Mutating a minibinder against a Pectobacterium CN hydrolase domain-containing protein

The target was a CN hydrolase domain-containing protein from Pectobacterium, possibly just one domain of it: MIIFQPEKETLFYSKRLLHPDEMPFFKQGMQQTTVSVEGKLIVPAICYESLQPIHALEAANLGADLYVTSVAKSSNGVVRAYAHYPEIAREYDMFILMANAVGHADNFICAGQSAIWDREGKLLIQADATHEALLILDTETDKVTIIEKDLLFQS

The starting binder, a 67-residue minibinder: QRWRRVNGILIGRIRSEADLEEARRLFDLLTEEVRRIAEELRRRFGAEAAKFLLDDWVILYEPRDDR

A model of the two together, with the target as the first chain:
Amino acid sequence: MIIFQPEKETLFYSKRLLHPDEMPFFKQGMQQTTVSVEGKLIVPAICYESLQPIHALEAANLGADLYVTSVAKSSNGVVRAYAHYPEIAREYDMFILMANAVGHADNFICAGQSAIWDREGKLLIQADATHEALLILDTETDKVTIIEKDLLFQS
Amino acid sequence: QRWRRVNGILIGRIRSEADLEEARRLFDLLTEEVRRIAEELRRRFGAEAAKFLLDDWVILYEPRDDR
């Protein structure tokens, strides 16, 4: 997961497990990363760990406000995520934010549909399956917005 | 283009249209930068390694201070 903070532009970095010979076949179960933004505690979740109940429980025990997932899911994977994420949002009193890719991966098509759920498991906003989009959560108002990449400017 | 395109997440305060334009600009810049990193890693370590790295990316954004 790449985390960009404009006020600290030098903090743009990729995951520490990027050593080639040690490519993370192990999930980061022993080290949990947290980030604070505007007084909100953010716990990132990567790929399959975002579907593991123990990972969500650990995020809740850290006091996470926002559970942010970075995934590459097919349509079937999105169906499973849409069933799972509202449940953990309600159970652990967290916003859930899923960033899913669009377009071709090596052997499947990423189905997009990036989304934000509130602490009650309510779907607040949903991107489509094919367009690149930026999903925005305002930390002061909890208001959600979508910006679609390039299509609005090119039309 | 040759591979999956990104939906990003921005977490922060959006106070004005200028903040939205900055968010859009940052989305474009970071998408391009991640694509460049992916190309280099794929060239260096093969598609399987680059796949793992790219599956783990999200854009987080704090708004500028009010100046």

Every structure and binding effect described here was predicted by computation, not measured.

1. The first mutant was L30I+E62K+D65W. The binder's L30 rested on target F4, E62 lay against target V37, and D65 had no lasting contact. The mutant was predicted to match the starting design as a binder and was not kept. I30 still met F4, K62 only grazed target P6 and E38, and W65 found no partner. Exchanging one aliphatic side chain for another apparently preserved the hydrophobic contact.

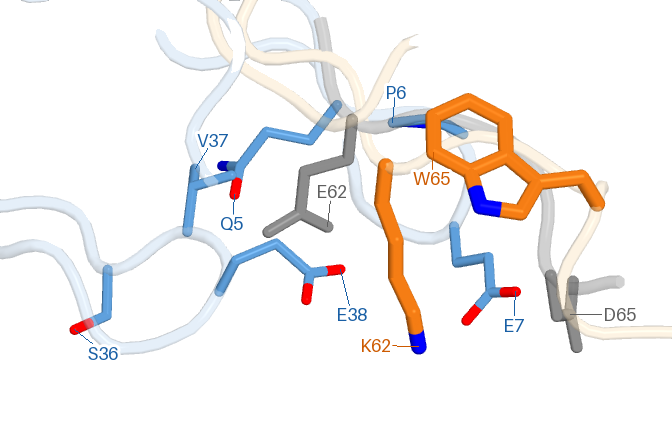
E62K and D65W near target P6, V37 and E38, with old side chains in gray, new ones in orange and target residues in blue. Each close-up shows one of several predicted models, with close polar atoms joined by dashes; a bond that most other predictions lack is treated as absent in the text.

2. W57F changed a residue in the binder's second strand whose backbone hydrogen-bonded to target S70. The computed result was tighter binding, and this became the best design so far. F57 merely brushed target I2 and L134, but binder V58 gained a backbone hydrogen bond with target F4, and binder D56 now bonded to S70. The smaller ring may have let the strand settle against the target's N-terminal strand.

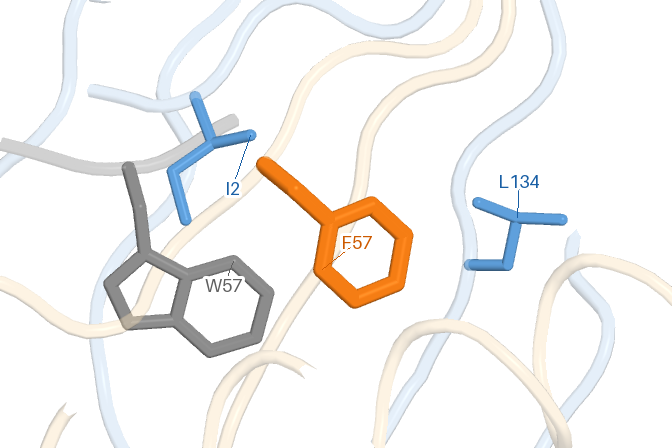
W57F beside target I2 and L134, with the old binder laid onto the new pose.

3. G12H+L60N altered both binder strands. G12 made backbone hydrogen bonds with target L137 and T139, while L60 nestled among target I3, Q5, V35 and V37. When introduced together, the mutations impaired predicted binding and were dropped. H12 lost the bonds to T139, and N60 hydrogen-bonded to Q5 but left I3. Crowding at the glycine site or an amide in a largely hydrophobic pocket could each explain the loss.

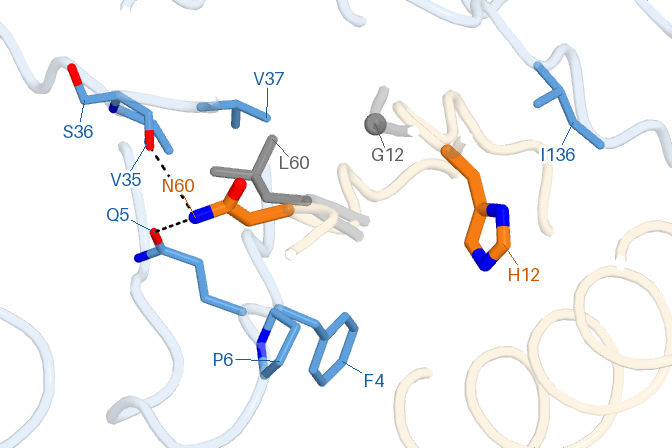
L60N and G12H with target F4, Q5, V35, V37 and I136.

4. In I14N+A49W, the binder's I14 had leaned on target I136 and bonded through its backbone to target D138, while A49 had no steady partner. Put simply, the pair was predicted to make the binder stick less tightly, and it was discarded. N14 retained both contacts, and W49 reached target F25 and F26. The contacts did not explain the decline, although asparagine is a poorer hydrophobic partner for I136.

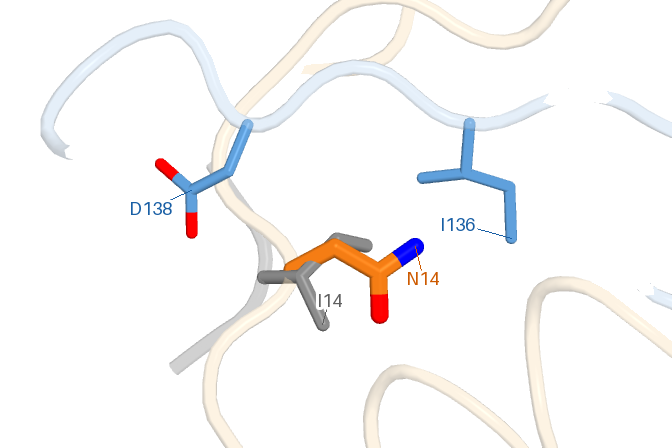
I14N next to target I136 and D138.

5. F52A removed a ring from the binder's second helix that made no persistent target contact. With it, the modelled complex seemed about as tightly bound, and F52 stayed. A52 also touched nothing consistently, so there was probably little to lose.

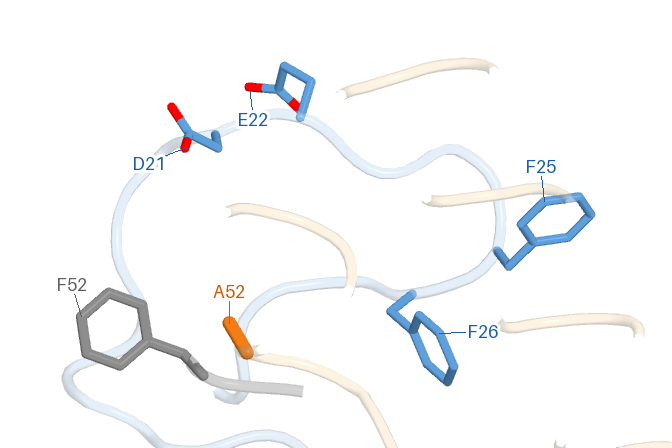
F52A with target D21, E22, F25 and F26.

6. R2P+D56N changed two binder loop residues. R2 skimmed target H104, and D56 hydrogen-bonded to target S70 and lay against target A99. In predicted binding, the mutant was superior to the best design so far and replaced it. P2 had no steady contact, while N56 kept the old contacts and added hydrogen bonds to the backbone of target V71 and A99. Unlike aspartate, asparagine can donate to backbone carbonyls, a plausible reason for the gain, though neither mutation was tried alone.

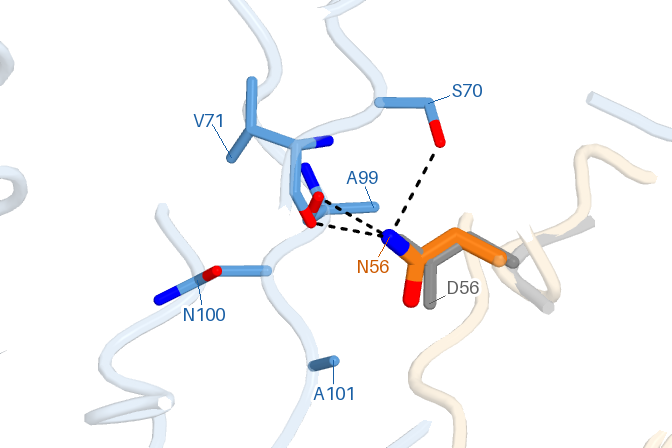
D56N among target S70, V71, A99, N100 and A101.

7. G12H+R13K involved the binder glycine bonded to target L137 and T139, and the adjacent arginine, which touched target E140 and formed a salt bridge with target E38. The best design so far was predicted to be by far the better binder, and it stayed. K13 bridged to both glutamates, but H12 again lost T139, and binder I11 again parted from target L97. This repetition cast suspicion on the histidine without isolating it.

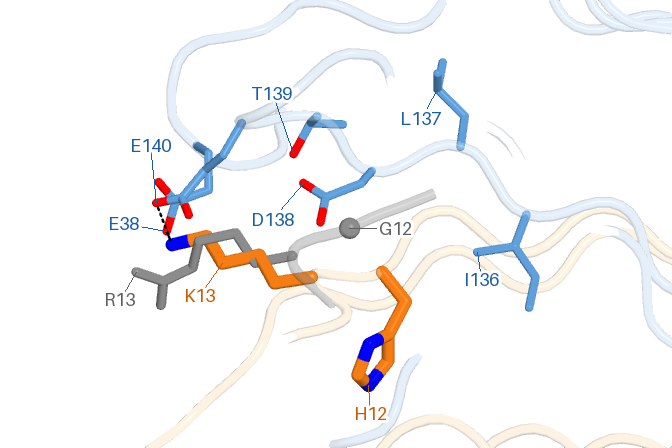
R13K and G12H near target E38, L137, T139 and E140.

8. L60E replaced the binder leucine seated among target I3, Q5, V35 and V37. Much weaker binding was computed, and the mutation was rejected. E60 kept the backbone hydrogen bond with target F4 but lost all four packing contacts. Burying a carboxylate is costly, so this pocket likely needed a hydrophobic side chain, consistent with the milder decline of the mutant containing neutral N60.

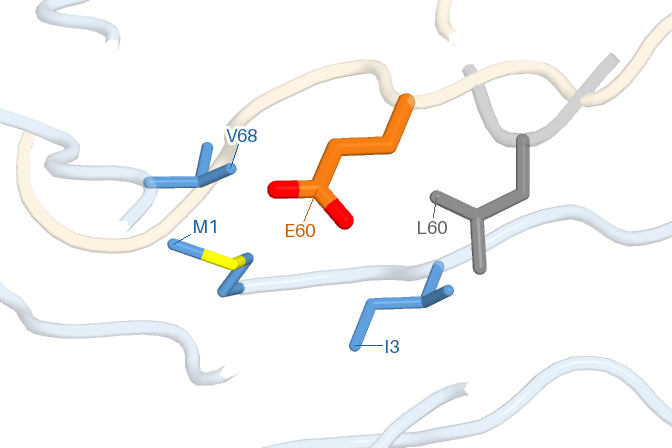
L60E with target M1, I3 and V68, the old binder laid onto the new pose.

9. N7K changed a residue in the binder's first strand that hydrogen-bonded to target S114 and to the backbone of target N100 and A133. Introducing it severely impaired predicted binding, so N7 was retained. K7 reached toward target S70 and V71, the pose shifted, and binder R5 lost its backbone bond with target V102. A long, charged side chain apparently could not replace the compact amide's network.

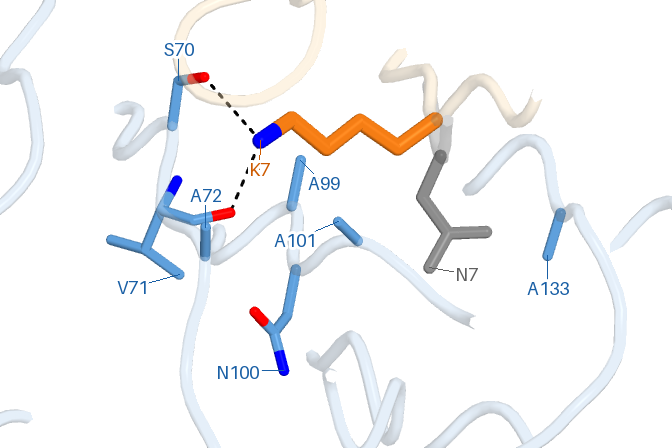
N7K amid target S70, V71, N100, A101 and A133.

10. In R24E+Y61N+E62A, the binder's R24 had touched target I147, Y61 had grazed target V37, and E62 had rested on V37 near the like charge of target E38. In short, the binder was expected to stick far less tightly, and the mutant was set aside. E24 gained a salt bridge with target K149, N61 met target Q5 and P6, and A62 left V37. Binder N7, I11 and F27 each lost a contact, so the damage may have been indirect, with no single mutation clearly responsible.

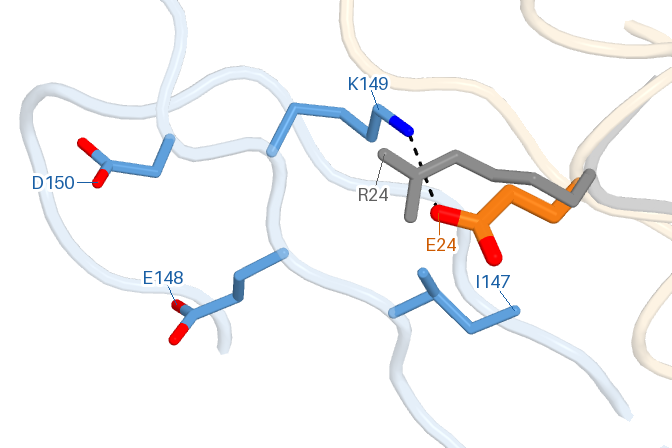
R24E alongside target I147, E148, K149 and D150.

11. L30Y+L53N changed the binder leucine on target F4 and a loop leucine with no stable contact. The predicted complex seemed more tightly bound, making this the best design so far. Y30 stayed on F4, while N53 tucked against target I46 and S70 and hydrogen-bonded to both the side chain and backbone of S70. Anchoring the loop may have helped, as may pairing two aromatic rings.

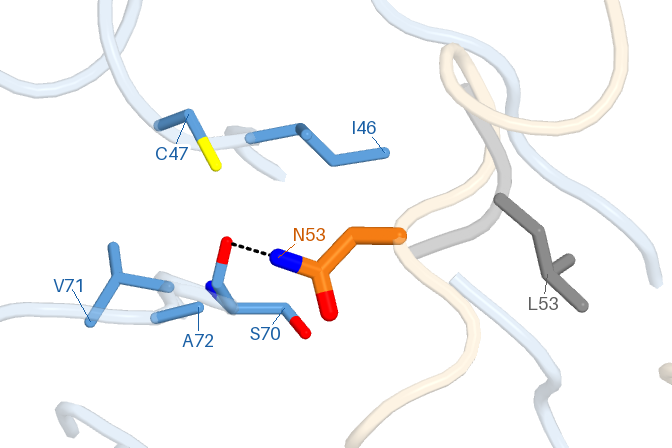
L53N near target I46, C47, S70 and V71, with the old binder laid onto the new pose.

12. W3R+R4A+V6P remodelled the binder's N-terminal loop. W3 brushed target G103 and H104, R4 lay on target A105, and the V6 backbone bonded to target E132. For predicted binding, the mutant surpassed the best design so far and took its place. R3 and P6 made only glancing contacts, but A4 formed a backbone bond with H104 and touched target C110. Binder N7 regained its bond to target S114 while losing those to the backbone of N100 and A133. A stiffer, less bulky loop perhaps fitted better.

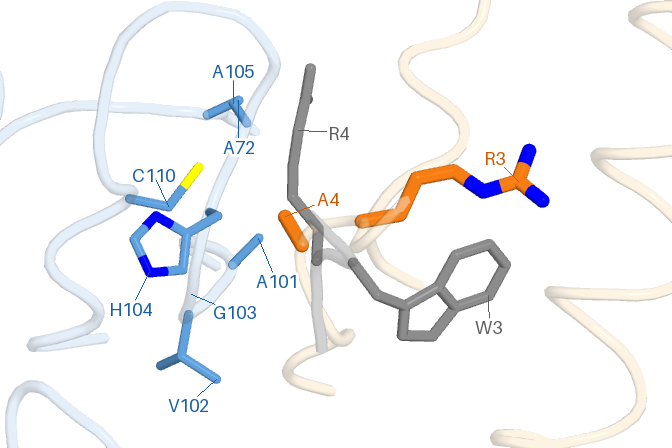
R4A and W3R by target G103, H104, A105 and C110.

13. F52A+E62T revisited binder F52, which by now lay against target F12, Y13 and S14 and bonded through its backbone to target M1. Binder E62 formed a salt bridge with target K8 but sat near target E38. The mutant was predicted to match the best design so far and was not adopted. A52 touched target F26 instead, and T62 hydrogen-bonded to E38. New contacts may have offset the lost ones.

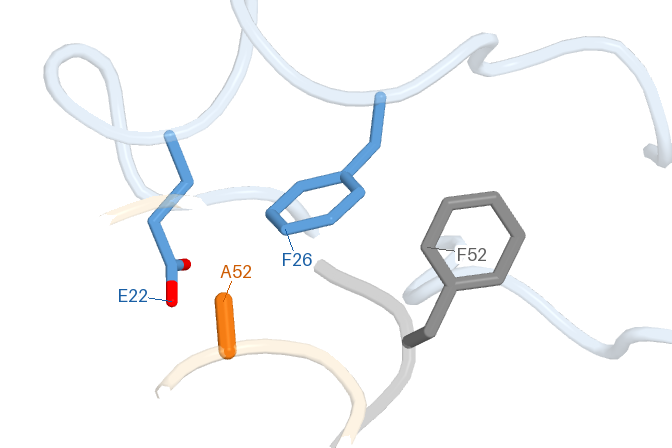
F52A with target E22 and F26, the old binder laid onto the new pose.

14. In T31Y+K51H, the binder's T31 had touched target K149, while K51 had lain on target F26 and bonded to the backbone of target K15 and K27. Computed binding was essentially unaltered, and neither mutation was kept. Y31 added a hydrogen bond to target E132, whereas H51 held only the K15 bond. Gain and loss possibly cancelled.

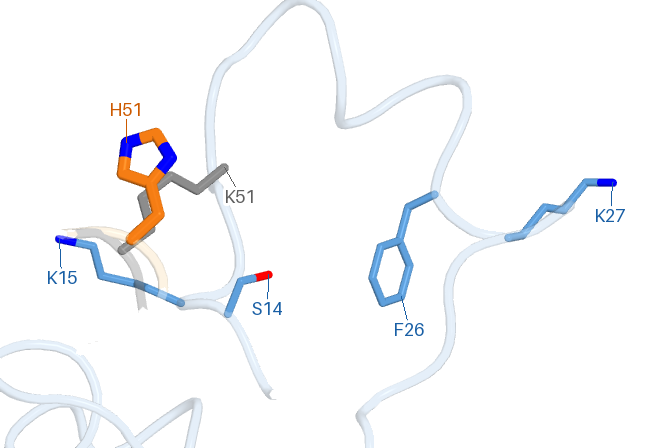
K51H near target K15, F26 and K27.

15. K51E+F57Y changed the same binder lysine and the ring that now rested on target F4. Together they had no clear effect on predicted binding and were left out. E51 kept only faint contacts, and Y57 stayed on F4. The lysine's contacts thus looked dispensable, although new ones from binder L41 and R44 to target F25 may have compensated.

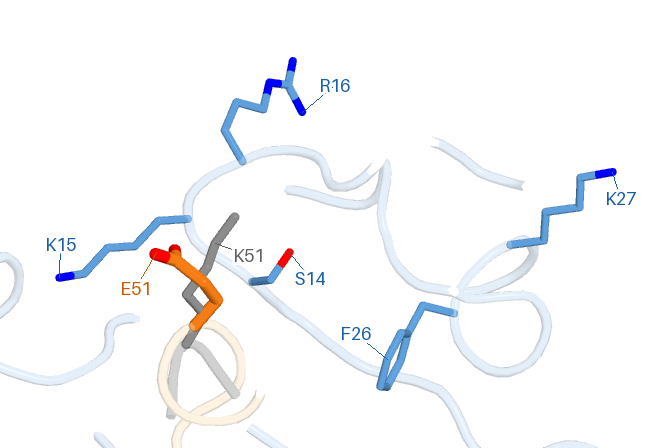
K51E beside target S14, K15, R16 and F26.

16. N53L+F57P replaced the binder asparagine that bonded to target S70 and touched target I46, C47 and V71, along with the ring on target F4. The pair was predicted to make the binder stick less tightly and was dropped. L53 left its site and only grazed target F26, while P57 still touched F4. Losing the polar anchor was a likely cost, but so was placing proline, which lacks a backbone NH, in a strand.

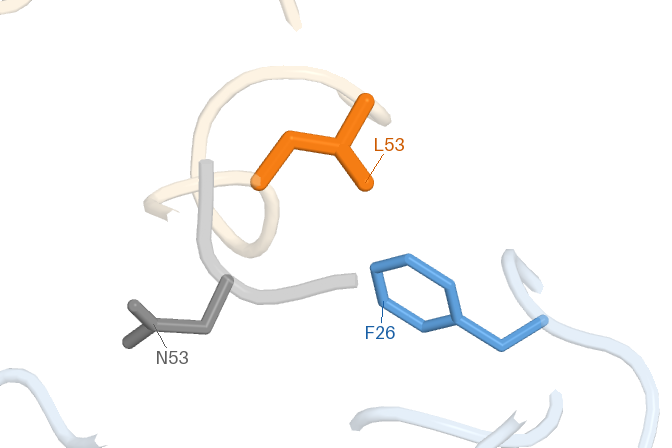
N53L with target F26, the old binder laid onto the new pose.

17. V34I+E48R altered both binder helices, where V34 contacted target F4 and E48 contacted target F26. The modelled complex seemed just as tightly bound, and the mutant was not carried forward. I34 additionally reached target I2, and R48 exchanged F26 for salt bridges with target D21 and E22. Such bridges often yield little when exposed to water, which may have been the case here.

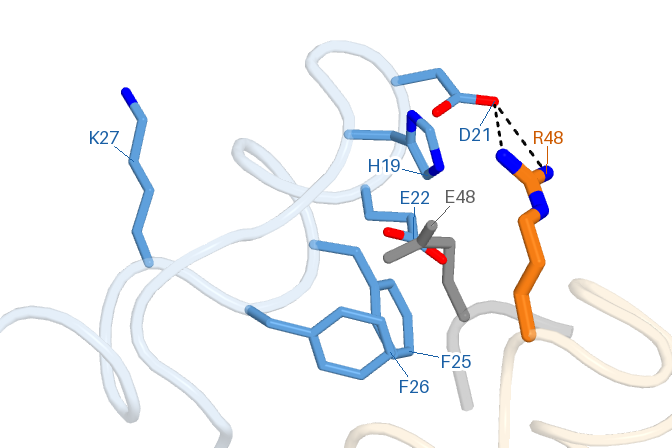
E48R near target D21, E22, F25 and F26.

18. In A4I+D55N, the binder's A4 had bonded through its backbone to target H104 and touched target C110, while D55 had skimmed target A72 and A101. Predicted binding was on par with the best design so far, which was retained. I4 preserved those contacts and added target A105, and N55 remained marginal. Position 4 apparently relied more on its backbone than on side-chain size.

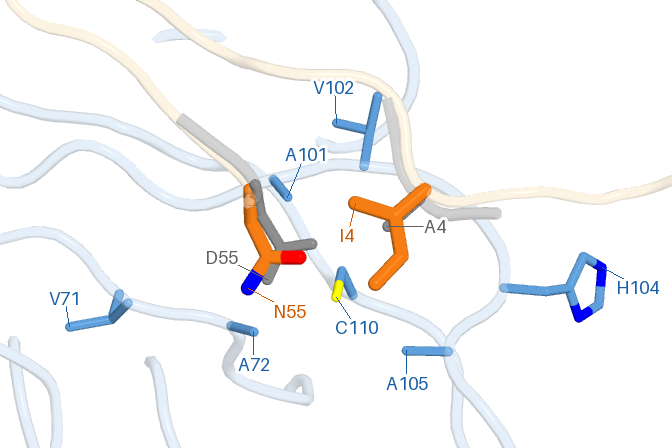
A4I and D55N with target A72, A101, H104, A105 and C110.

The best design overall was mutant 12, carrying R2P+W3R+R4A+V6P+L30Y+L53N+D56N+W57F. It was predicted to bind far better than the starting design, with a confidently modelled interface.

Its sequence was: QPRARPNGILIGRIRSEADLEEARRLFDLYTEEVRRIAEELRRRFGAEAAKFNLDNFVILYEPRDDR

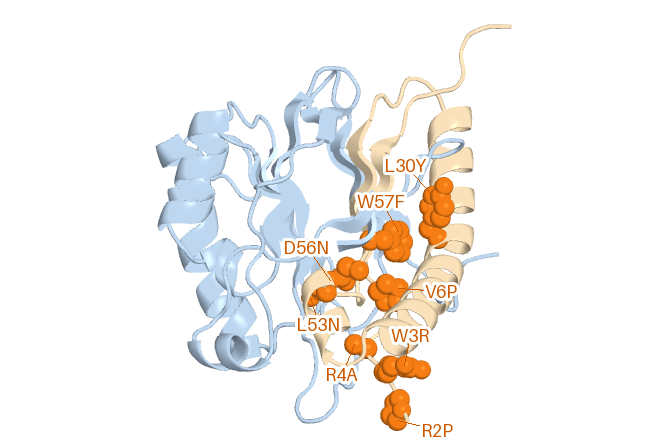
The final complex, with the target in pale blue, the binder in pale orange and side chains that differ from the start as orange spheres.

For this target, the predictions favored two binder strands held by backbone hydrogen bonds, one along target A133 to T139 and the other along target I2 to F4. Hydrophobic side chains filled in around them: binder I9 and I11 near target L97, L10 and I14 on target I136, and F27 against target L134 and I147. Of these, only I14 was mutated. The clearest hydrophobic preference was for binder L60, beside target I3, V35 and V37. Target F4 was covered by binder Y30, V34 and F57, and phenylalanine was favored over tryptophan at 57.

Where the target offered hydrogen-bonding groups, the predictions favored compact amides. Binder N7 by target S114 had direct support, while N53 and N56 around target S70 were supported only in combination with other mutations. Binder positions 51 and 52 were tolerant, and added salt bridges brought no evident benefit. The predictions argued most strongly against glutamate at binder position 60 and lysine at 7. Less conclusively, they argued against replacing G12 with a bulky residue, making 14 polar, putting proline at 57, or changing 24, 61 and 62 together.